# Fitting an antibody to a helix and strand of prefoldin

A glutamate projects from a helix of prefoldin subunit 1, from Pentapetalae plants, among small and greasy neighbours. Nearby lie a loop bearing an arginine and strands bearing aromatic rings. This is the site our antibody Fv faces. Every structure and binding outcome here is computed, and none is measured.

Target sequence: MATTLSSSSAAAAMADSTQSLLKQVRSHEVSIAELSALSSSRTVYQKNGNIFFRTSVQQATASEKKQLDTLKAKLQKLNPAN

Starting antibody: VH: EVQLVESGGGLVQPGGSLRLSCAASGFDLGNYMIHWVRQAPGKGLEWVASIFPGPGDPSYADSVKGRFTISADTSKNTAYLQMNSLRAEDTAVYYCARGIFRGLGYELDRFEYWGQGTLVTVSS VL: DIQMTQSPSSLSASVGDRVTITCRASQSISILLAWYQQKPGKAPKLLIYSASYLQSGVPSRFSGSRSGTDFTLTISSLQPEDFATYYCQQYYDDSLTFGQGTKVEIK

Predicted structure:
């Protein structure tokens, strides 16, 4: 690897990291939309440690929203001018 | 890479039994809903059974309740479908499929990944 | 069980045509509808989820929409590789029912 290629590798790694965060944001947005649409009769589980527990759609939605907020904050740190 | 591989299909007489396996790789079986979906020759898709291996909660279509049992062994990363009291109408290609996990340990039953299927023929 | 009714059962179209397949639910399922493509001898492949979201790796000529309990899969410009049978599937409740399928044939 030439020295000039290490600059290109760093830029590619940064773009890949940003793309990974955007993908996670989209995943949580979809989860929130689907959770909001669920039949009230659906069973929803939450993982606590290595064990799954039944939970409410409301709690699952709140957890998704909290994670989404965290990811959006990370994206803002990568692009603070925005 | 996520993969699902079904095995255990074959020819069996009516009233007989057969056990199907779904070997998973590229993910932890305990974190996802696993489903069996079948397709009779020339027909559409029919959901058969589901299990969430972590909690261990199975569910079944009415057409198979009391005859089929879904189970999982997370240490082998494999799900199973025990089929008893087989009938001619159970003849189908049996697929296993995986639902989606969104990082919070809950799933929705849309099937992102499918195996290639195993044929079960129930005939005299 | 929630019944899913697809129409048409089959259709023929030319390469480049706009193709529309509909799926009707017997009750409200909100947005919890997936579309699958299945080619002969192959497993189904997920195309669309949440009624309108495109699965990763699926060409953008595929789209989904919803109006009440009516759902539409559209192929904006049919390609030769789109010859297949298409299925809708509800995941609103635990019954997980599929439509009966729509076979798309290339003229």
């Amino acid at each position: 690897m030439a020295t000039t290629l290490s600059s290109s590798s760093a830029a590619a790694a940064m773009a890949d990291s940003t793309q990974s965060l955007l993908k996670q944001v989209r995943s949580h947005e979809v989860s929130i939309a689907e959770l909001s649409a669920l039949s009230s009769s659906r069973t929803v589980y939450q993982k606590n440690g290595n064990i799954f527990f039944r939970t409410s759609v409301q709690q699952a939605t709140a957890s998704e929203k909290k994670q989404l907020d965290t990811l959006k904050a990370k994206l803002q740190k990568l692009n603070p001018a925005n | 890479e996520v993969q699902l591989v079904e095995s255990g299909g074959g020819l069996v007489q009516p009233g007989g039994s057969l056990r199907l396996s779904c070997a998973a790789s590229g993910f932890d079986l305990g974190n996802y809903m696993i489903h069996w979906v079948r397709q009779a020759p020339g027909k559409g898709l029919e959901w058969v059974a589901s299990i969430f291996p972590g909690p261990g909660d199975p569910s079944y279509a009415d057409s198979v309740k009391g005859r089929f049992t879904i189970s999982a062994d997370t240490s082998k990363n494999t799900a199973y479908l025990q089929m008893n009291s087989l009938r001619a109408e159970d003849t189908a290609v049996y697929y296993c499929a995986r639902g989606i996990f969104r990082g919070l340990g809950y799933e929705l039953d849309r099937f992102e990944y499918w195996g290639q299927g195993t044929l079960v023929t129930v005939s005299s | 069980d929630i019944q899913m009714t697809q129409s048409p059962s089959s259709l023929s179209a030319s390469v480049g045509d706009r193709v529309t397949i509909t799926c009707r639910a017997s009750q409200s399922i909100s947005i919890l509808l997936a579309w699958y493509q299945q080619k002969p001898g192959k497993a189904p492949k997920l195309l669309i989820y949440s009624a309108s979201y495109l699965q990763s790796g699926v060409p953008s000529r595929f789209s989904g929409s919803r109006s009440g309990t009516d759902f539409t899969l559209t192929i904006s410009s049919l390609q030769p590789e789109d010859f297949a049978t298409y299925y809708c599937q509800q995941y609103y409740d635990d019954s997980l029912t599929f439509g009966q399928g729509t076979k798309v044939e290339i003229k």

Numbering is sequential along each chain. Antibody residues and mutations are marked VH or VL, and unmarked residues are the target's. Each round mutates the baseline, the best design so far.

## Across the interface

Round 1. VH Asp57 bonds to Tyr45 and Arg54, VL Ser50 hydrogen-bonds to Glu34, and VL Asp93 grazes Arg42. Would VH p.Asp57Leu with VL p.Ser50Glu and p.Asp93Gln make a stronger or weaker binder?

Prediction: Much weaker. No reliable pose emerges. A longer side chain, especially an acidic one, may fit poorly beside Glu34.

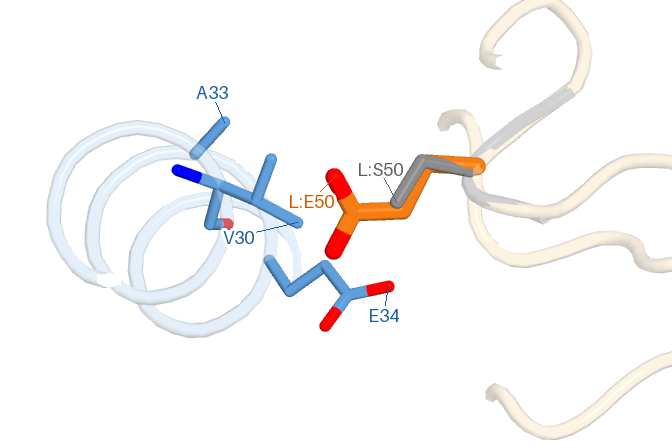
VL p.Ser50Glu laid onto the earlier pose near Val30, Ala33 and Glu34, with the old side chain gray, the new orange and the target blue. Each close-up shows one of several predicted models, with close polar atoms joined by dashes; a bond that most other predictions lack is treated as absent in the text.

Round 2. VH Asn31 hydrogen-bonds to Lys47, VH Gly105 skims Tyr45, Lys47 and Phe52, and VH Glu107 brushes Arg42. What is the expected outcome of VH p.Asn31Asp, p.Gly105Tyr and p.Glu107Asp?

Prediction: Probably improved binding, making this the baseline. VH Asp31 forms a salt bridge with Lys47, VH Tyr105 rests against Gln46, Ala60 and Glu64, and VH Asp107 has no lasting contact. Charge pairing and added buried surface may both help.

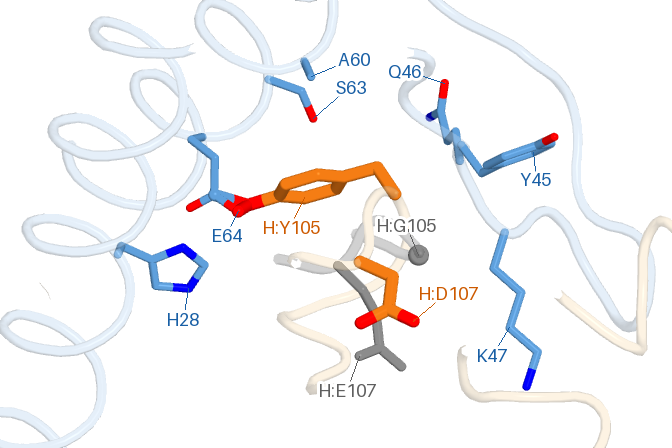
VH p.Gly105Tyr and p.Glu107Asp, with Gln46, Ala60 and Glu64.

## The light-chain face and its neighbours

Round 3. VH Asp57 hydrogen-bonds to Tyr45. VL Tyr91 bonds to Glu34, VL Tyr92 covers Leu38 and Ser39, and both make backbone bonds to Arg42. Do VH p.Asp57Ile with VL p.Tyr91Asp and p.Tyr92His raise binding?

Prediction: They don't; they lower it. VH Ile57 leans on Tyr45 and VL Asp91 pairs with Arg42, but that perhaps fails to repay the tyrosines' lost contacts with Glu34, Leu38 and Ser39.

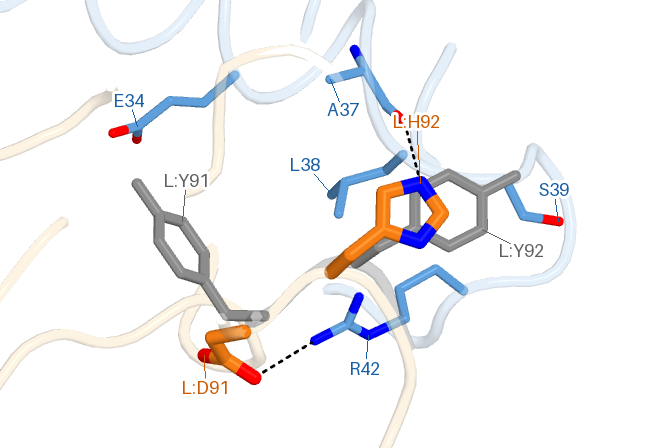
VL p.Tyr91Asp and p.Tyr92His, with Glu34, Leu38 and Arg42.

Round 4. VH Asp109 grazes Arg42, VL Ser30 meets Ala37, and VL Leu32 lies across Glu34, Ala37 and Leu38. How would VH p.Asp109Tyr with VL p.Ser30Ala and p.Leu32Met change the interaction?

Prediction: They would weaken it. VL Met32 keeps leucine's partners, but VL Ala30 hardly reaches Ala37 and VH Tyr109 finds no stable partner. Contacts with Glu34 thin elsewhere, which may contribute.

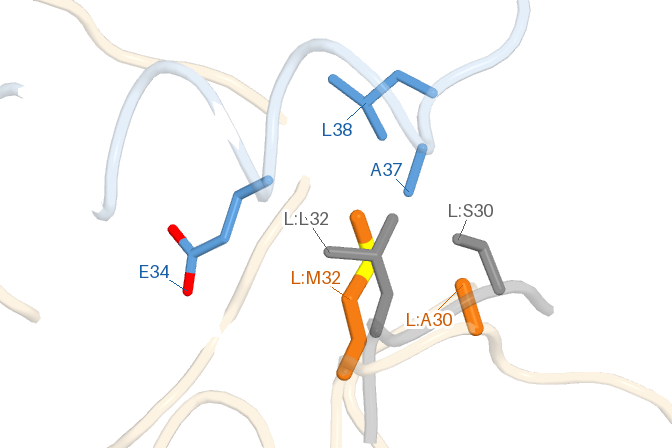
VL p.Leu32Met and p.Ser30Ala, with Glu34, Ala37 and Leu38.

Round 5. VH Tyr106 pairs backbones with Tyr45, VL Tyr49 touches Val30, and VL Tyr92 contacts Leu38, Ser39 and Arg42. Which way do VH p.Tyr106Ile with VL p.Tyr49Trp and p.Tyr92Ile shift affinity?

Prediction: Downward. VH Ile106 keeps the pairing and adds Phe52, while VL Trp49 still touches Val30. VL Ile92 retains only the backbone bond to Arg42, suggesting that the ring's coverage matters.

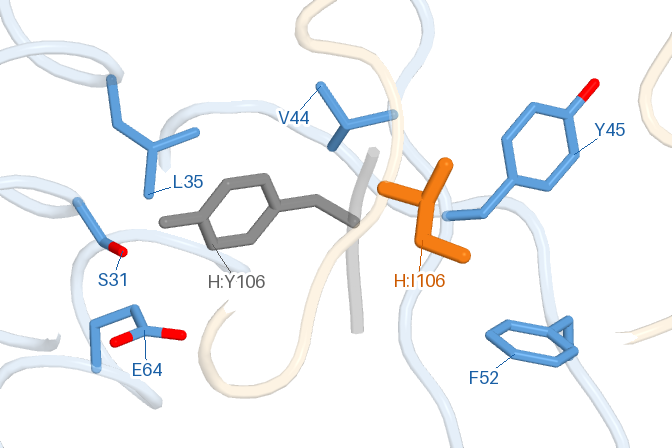
VH p.Tyr106Ile, with Val44, Tyr45 and Phe52.

## The heavy-chain loops along the strand

Round 6. VH Leu104 pairs backbones with Lys47, VH Tyr105 lies against Gln46, Ala60 and Glu64, and VH Phe111 has no regular contact. Would VH p.Leu104Val, p.Tyr105Val and p.Phe111Leu bind more strongly or weakly?

Prediction: More strongly, and this becomes the baseline. CDR-H3 slides by one residue: VH Gly103 pairs with Lys47, VH Val104 takes the tyrosine's former site, and VH Val105 pairs with Tyr45 and touches Phe52. VH Tyr106 now hydrogen-bonds to Glu34, while VH Leu111 stays clear. Valine's preference for extended backbone may suit this arrangement.

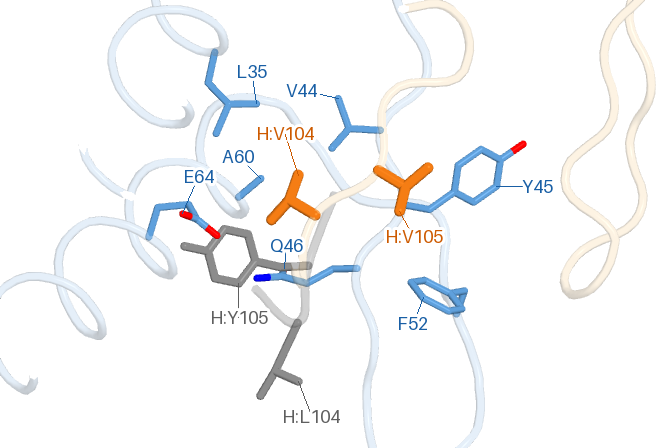
VH p.Leu104Val and p.Tyr105Val near Tyr45, Gln46 and Phe52, with the old binder laid onto the new pose.

Round 7. VH Gly54 and VH Gly56 make no consistent contact, while VH Arg102 bonds to Ser31 and Glu34. What should we expect from VH p.Gly54Ala, p.Gly56Asn and p.Arg102Thr?

Prediction: Probably diminished binding. VH Ala54 gains Phe52, VH Asn56 finds no partner, and VH Thr102 only skims the target. VH Tyr106 loses Glu34, a possible cause, as is the loss of flexible glycines.

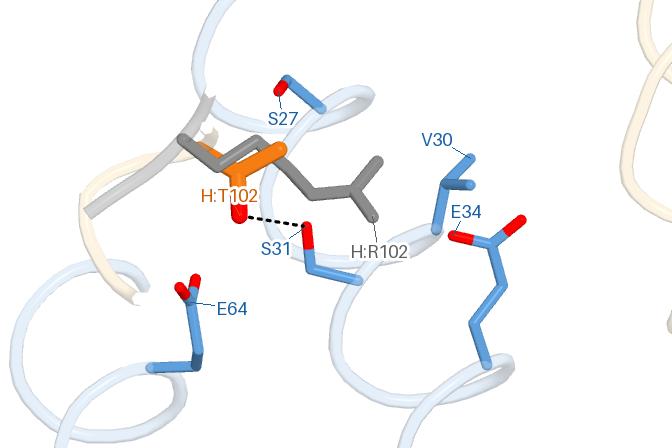
VH p.Arg102Thr, with Ser31, Glu34 and Glu64.

Round 8. VH Pro55 sits against Tyr45 and Phe52, VH Phe101 has no firm contact, and VH Arg102 holds Ser31 and Glu34. Do VH p.Pro55Ala, p.Phe101His and p.Arg102Thr raise binding?

Prediction: They don't; binding is about flat, and the baseline stays. VH Ala55 keeps only Tyr45, VH His101 stays clear, and VH Thr102 hydrogen-bonds to Glu64. The backbone bonds to Tyr45 and Lys47 go, perhaps offset by new valine contacts with Leu35, Ser63 and Gln67.

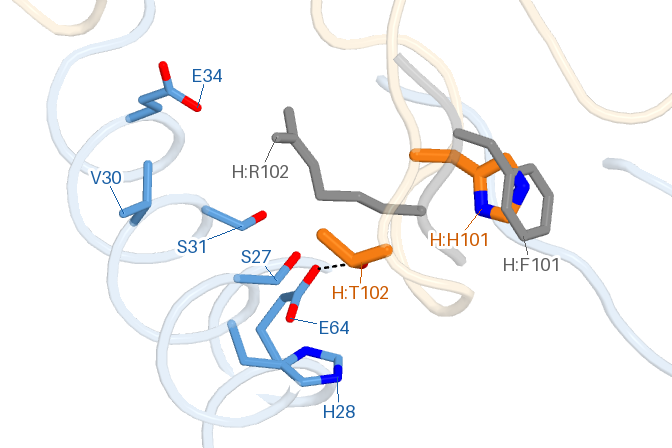
VH p.Arg102Thr and p.Phe101His, with Ser31, Glu34 and Glu64.

## Around Glu34

Round 9. VH Phe52 meets the target's Tyr45 and Phe52, VH Tyr106 bonds to Glu34 and covers Leu35 and Leu38, and VL Ile31 touches Ala33. How would VH p.Phe52Tyr and p.Tyr106Asp with VL p.Ile31Leu change the interaction?

Prediction: They would weaken it greatly. VH Tyr52 keeps only Tyr45, VL Leu31 shifts to Glu34, and VH Asp106 disengages. The strand pairing goes too. An acid probably suits neither Glu34 nor the leucines.

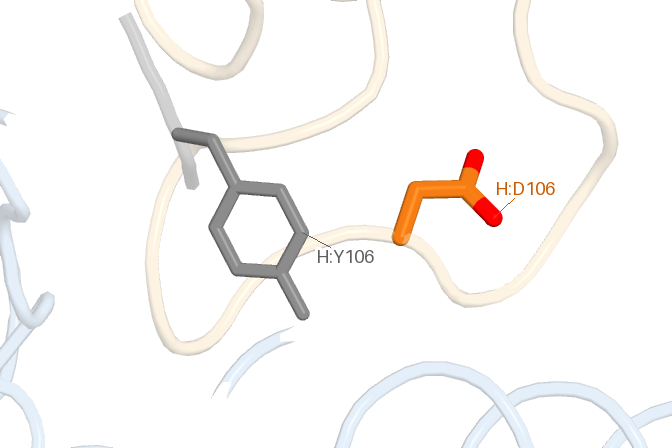
VH p.Tyr106Asp, with the old binder laid onto the new pose and no target residue near enough to draw.

Round 10. VH Arg102 bonds to Ser31 and Glu34, VL Ser30 touches Ala37, and VL Leu32 spans Glu34, Ala37 and Leu38. Which way do VH p.Arg102Asn with VL p.Ser30Leu and p.Leu32Phe move affinity?

Prediction: Affinity likely drops. VH Asn102 keeps only Ser31, and the VL replacements keep their partners. Their bulk may crowd VH Tyr106, which loses Leu38.

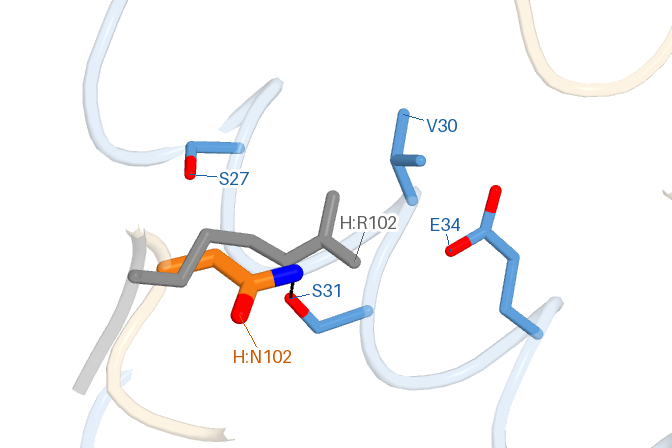
VH p.Arg102Asn, with Ser31 and Glu34.

Round 11. VH Asp57 pairs with Arg54, VH Arg102 bonds to Ser31, and both it and VH Arg110 form salt bridges with Glu34. Would VH p.Asp57Glu, p.Arg102His and p.Arg110Asn give a stronger or weaker binder?

Prediction: Weaker. VH His102 settles against Val30, while VH Glu57 and VH Asn110 make only glancing contact. Glu34 loses both arginine partners, a plausible cost.

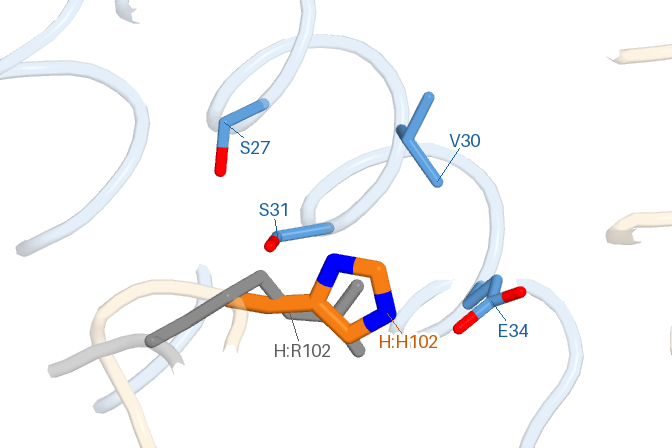
VH p.Arg102His, with Val30, Ser31 and Glu34.

Round 12. VH Gly103 pairs backbones with Lys47, VH Arg110 bridges to Glu34, and VL Tyr92 contacts Ala37, Leu38, Ser39 and Arg42. What is the likely outcome of VH p.Gly103Ile and p.Arg110Tyr with VL p.Tyr92Ile?

Prediction: Probably diminished binding. VH Ile103 preserves the pairing, but VH Tyr110 just brushes Glu34 and VL Ile92 just brushes Ala37. Losing either the charge or the ring could explain it.

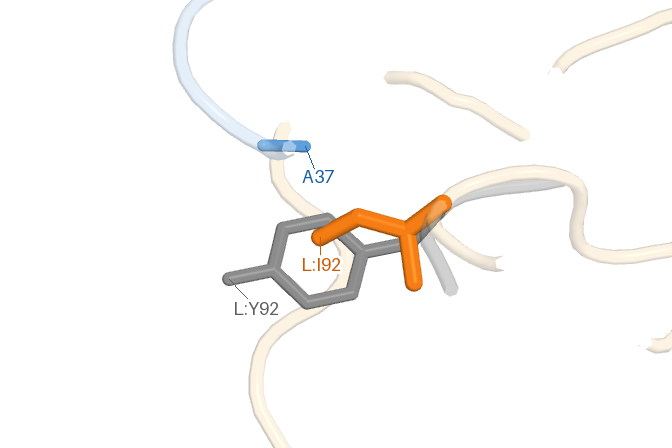
VL p.Tyr92Ile near Ala37, with the old binder laid onto the new pose.

## Along CDR-H3

Round 13. VH Phe101 has no settled contact, VH Arg102 holds Ser31 and Glu34, and VH Leu108 makes a backbone bond to Arg42. Do VH p.Phe101His, p.Arg102Ser and p.Leu108Gly raise binding?

Prediction: They do, giving a new baseline. VH His101 grazes Ser27, VH Ser102 grazes Ser31 and Phe52, and VH Gly108 grazes Arg42. These faint contacts don't explain the gain, but the arginine at VH 102 appears dispensable.

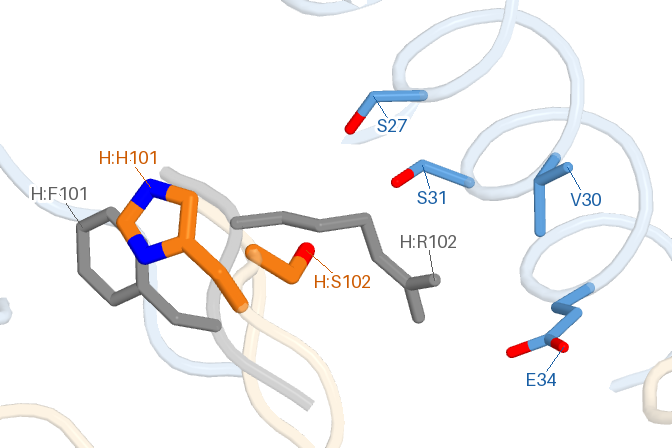
VH p.Arg102Ser and p.Phe101His, with Ser27, Ser31 and Glu34.

Round 14. VH Pro55 rests on Tyr45, VH Ser102 skims Ser31 and Phe52, and VH Tyr106 bonds to Glu34 and touches Leu38. How would VH p.Pro55Ala, p.Ser102Thr and p.Tyr106Val change the interaction?

Prediction: They would weaken it. VH Ala55 keeps Tyr45, and VH Thr102 remains peripheral. VH Val106 keeps Leu38 but has no hydroxyl for Glu34, the likeliest cause.

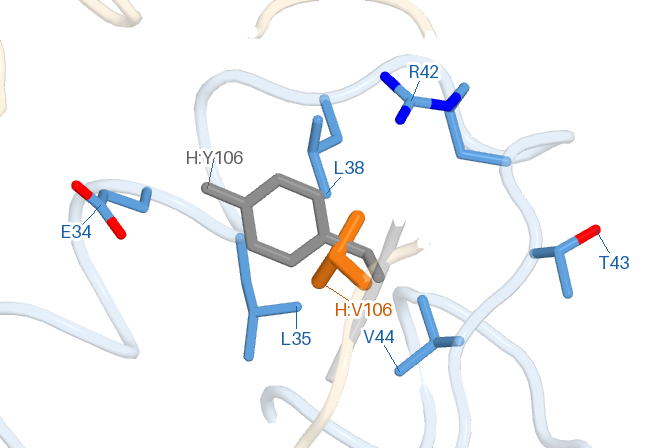
VH p.Tyr106Val, with Glu34, Leu35 and Leu38.

Round 15. VH Gly103 pairs backbones with Lys47, VH Val105 pairs with Tyr45 and touches Phe52, and VL Ser50 bonds to Glu34. Which way do VH p.Gly103Asn and p.Val105Trp with VL p.Ser50Lys shift affinity?

Prediction: Steeply downward, with no trustworthy pose. Tryptophan may crowd the strand. Large losses now accompany both charges at VL 50, hinting that space there is tight.

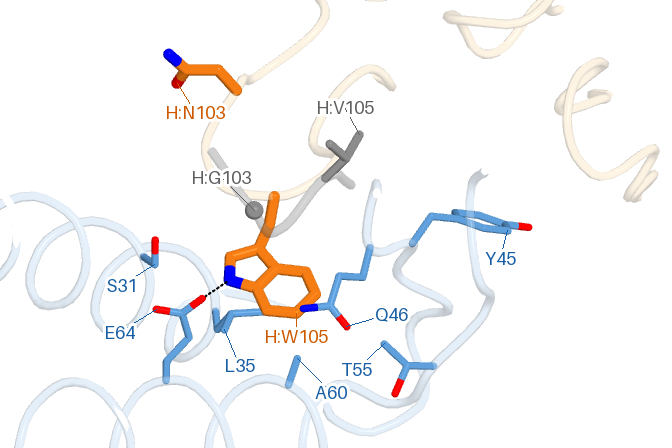
VH p.Val105Trp and p.Gly103Asn, with Leu35, Tyr45 and Gln46.

## The whole interface

The best design combines rounds 2, 6 and 13. It is predicted to bind far better than the start, with moderate confidence in its interface.

Final antibody: VH: EVQLVESGGGLVQPGGSLRLSCAASGFDLGDYMIHWVRQAPGKGLEWVASIFPGPGDPSYADSVKGRFTISADTSKNTAYLQMNSLRAEDTAVYYCARGIHSGVVYDGDRLEYWGQGTLVTVSS VL: DIQMTQSPSSLSASVGDRVTITCRASQSISILLAWYQQKPGKAPKLLIYSASYLQSGVPSRFSGSRSGTDFTLTISSLQPEDFATYYCQQYYDDSLTFGQGTKVEIK

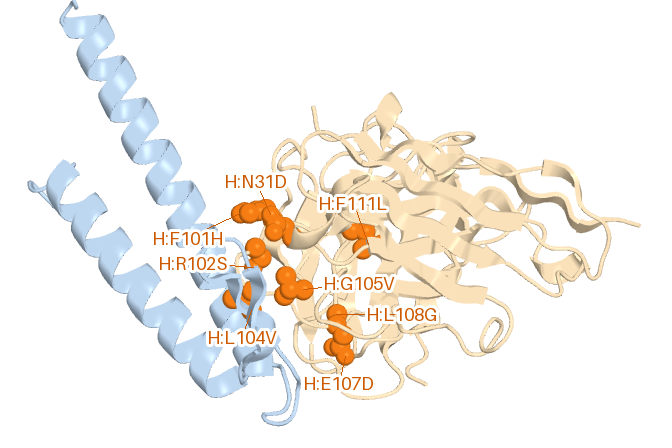
The final complex, with the target pale blue, the binder pale orange and side chains that differ from the start as orange spheres.

Mutations always come in groups here, so each position's role is inferred. The predictions favor surrounding Glu34 with a positive charge at VH Arg110 and hydroxyls at VH Tyr106, VL Ser50 and VL Tyr91. Nonpolar surfaces from VL Tyr49, Tyr53, Ile31 and Leu32 cover Val30, Ala33 and Ala37 on the same helix.

Along the strand, they favor backbone pairing from VH Gly103 and VH Val105, with compact VH Val104 between them and the rings of VH Phe52 and VH Pro55 against Tyr45. Acids at VH 31 and VH 107 complement Lys47 and Arg42.

They disfavor long charged side chains at VL 50, an acid at VH 106, removing the charge at VH 110, and giving up the tyrosines at VH 106, VL 91 or VL 92.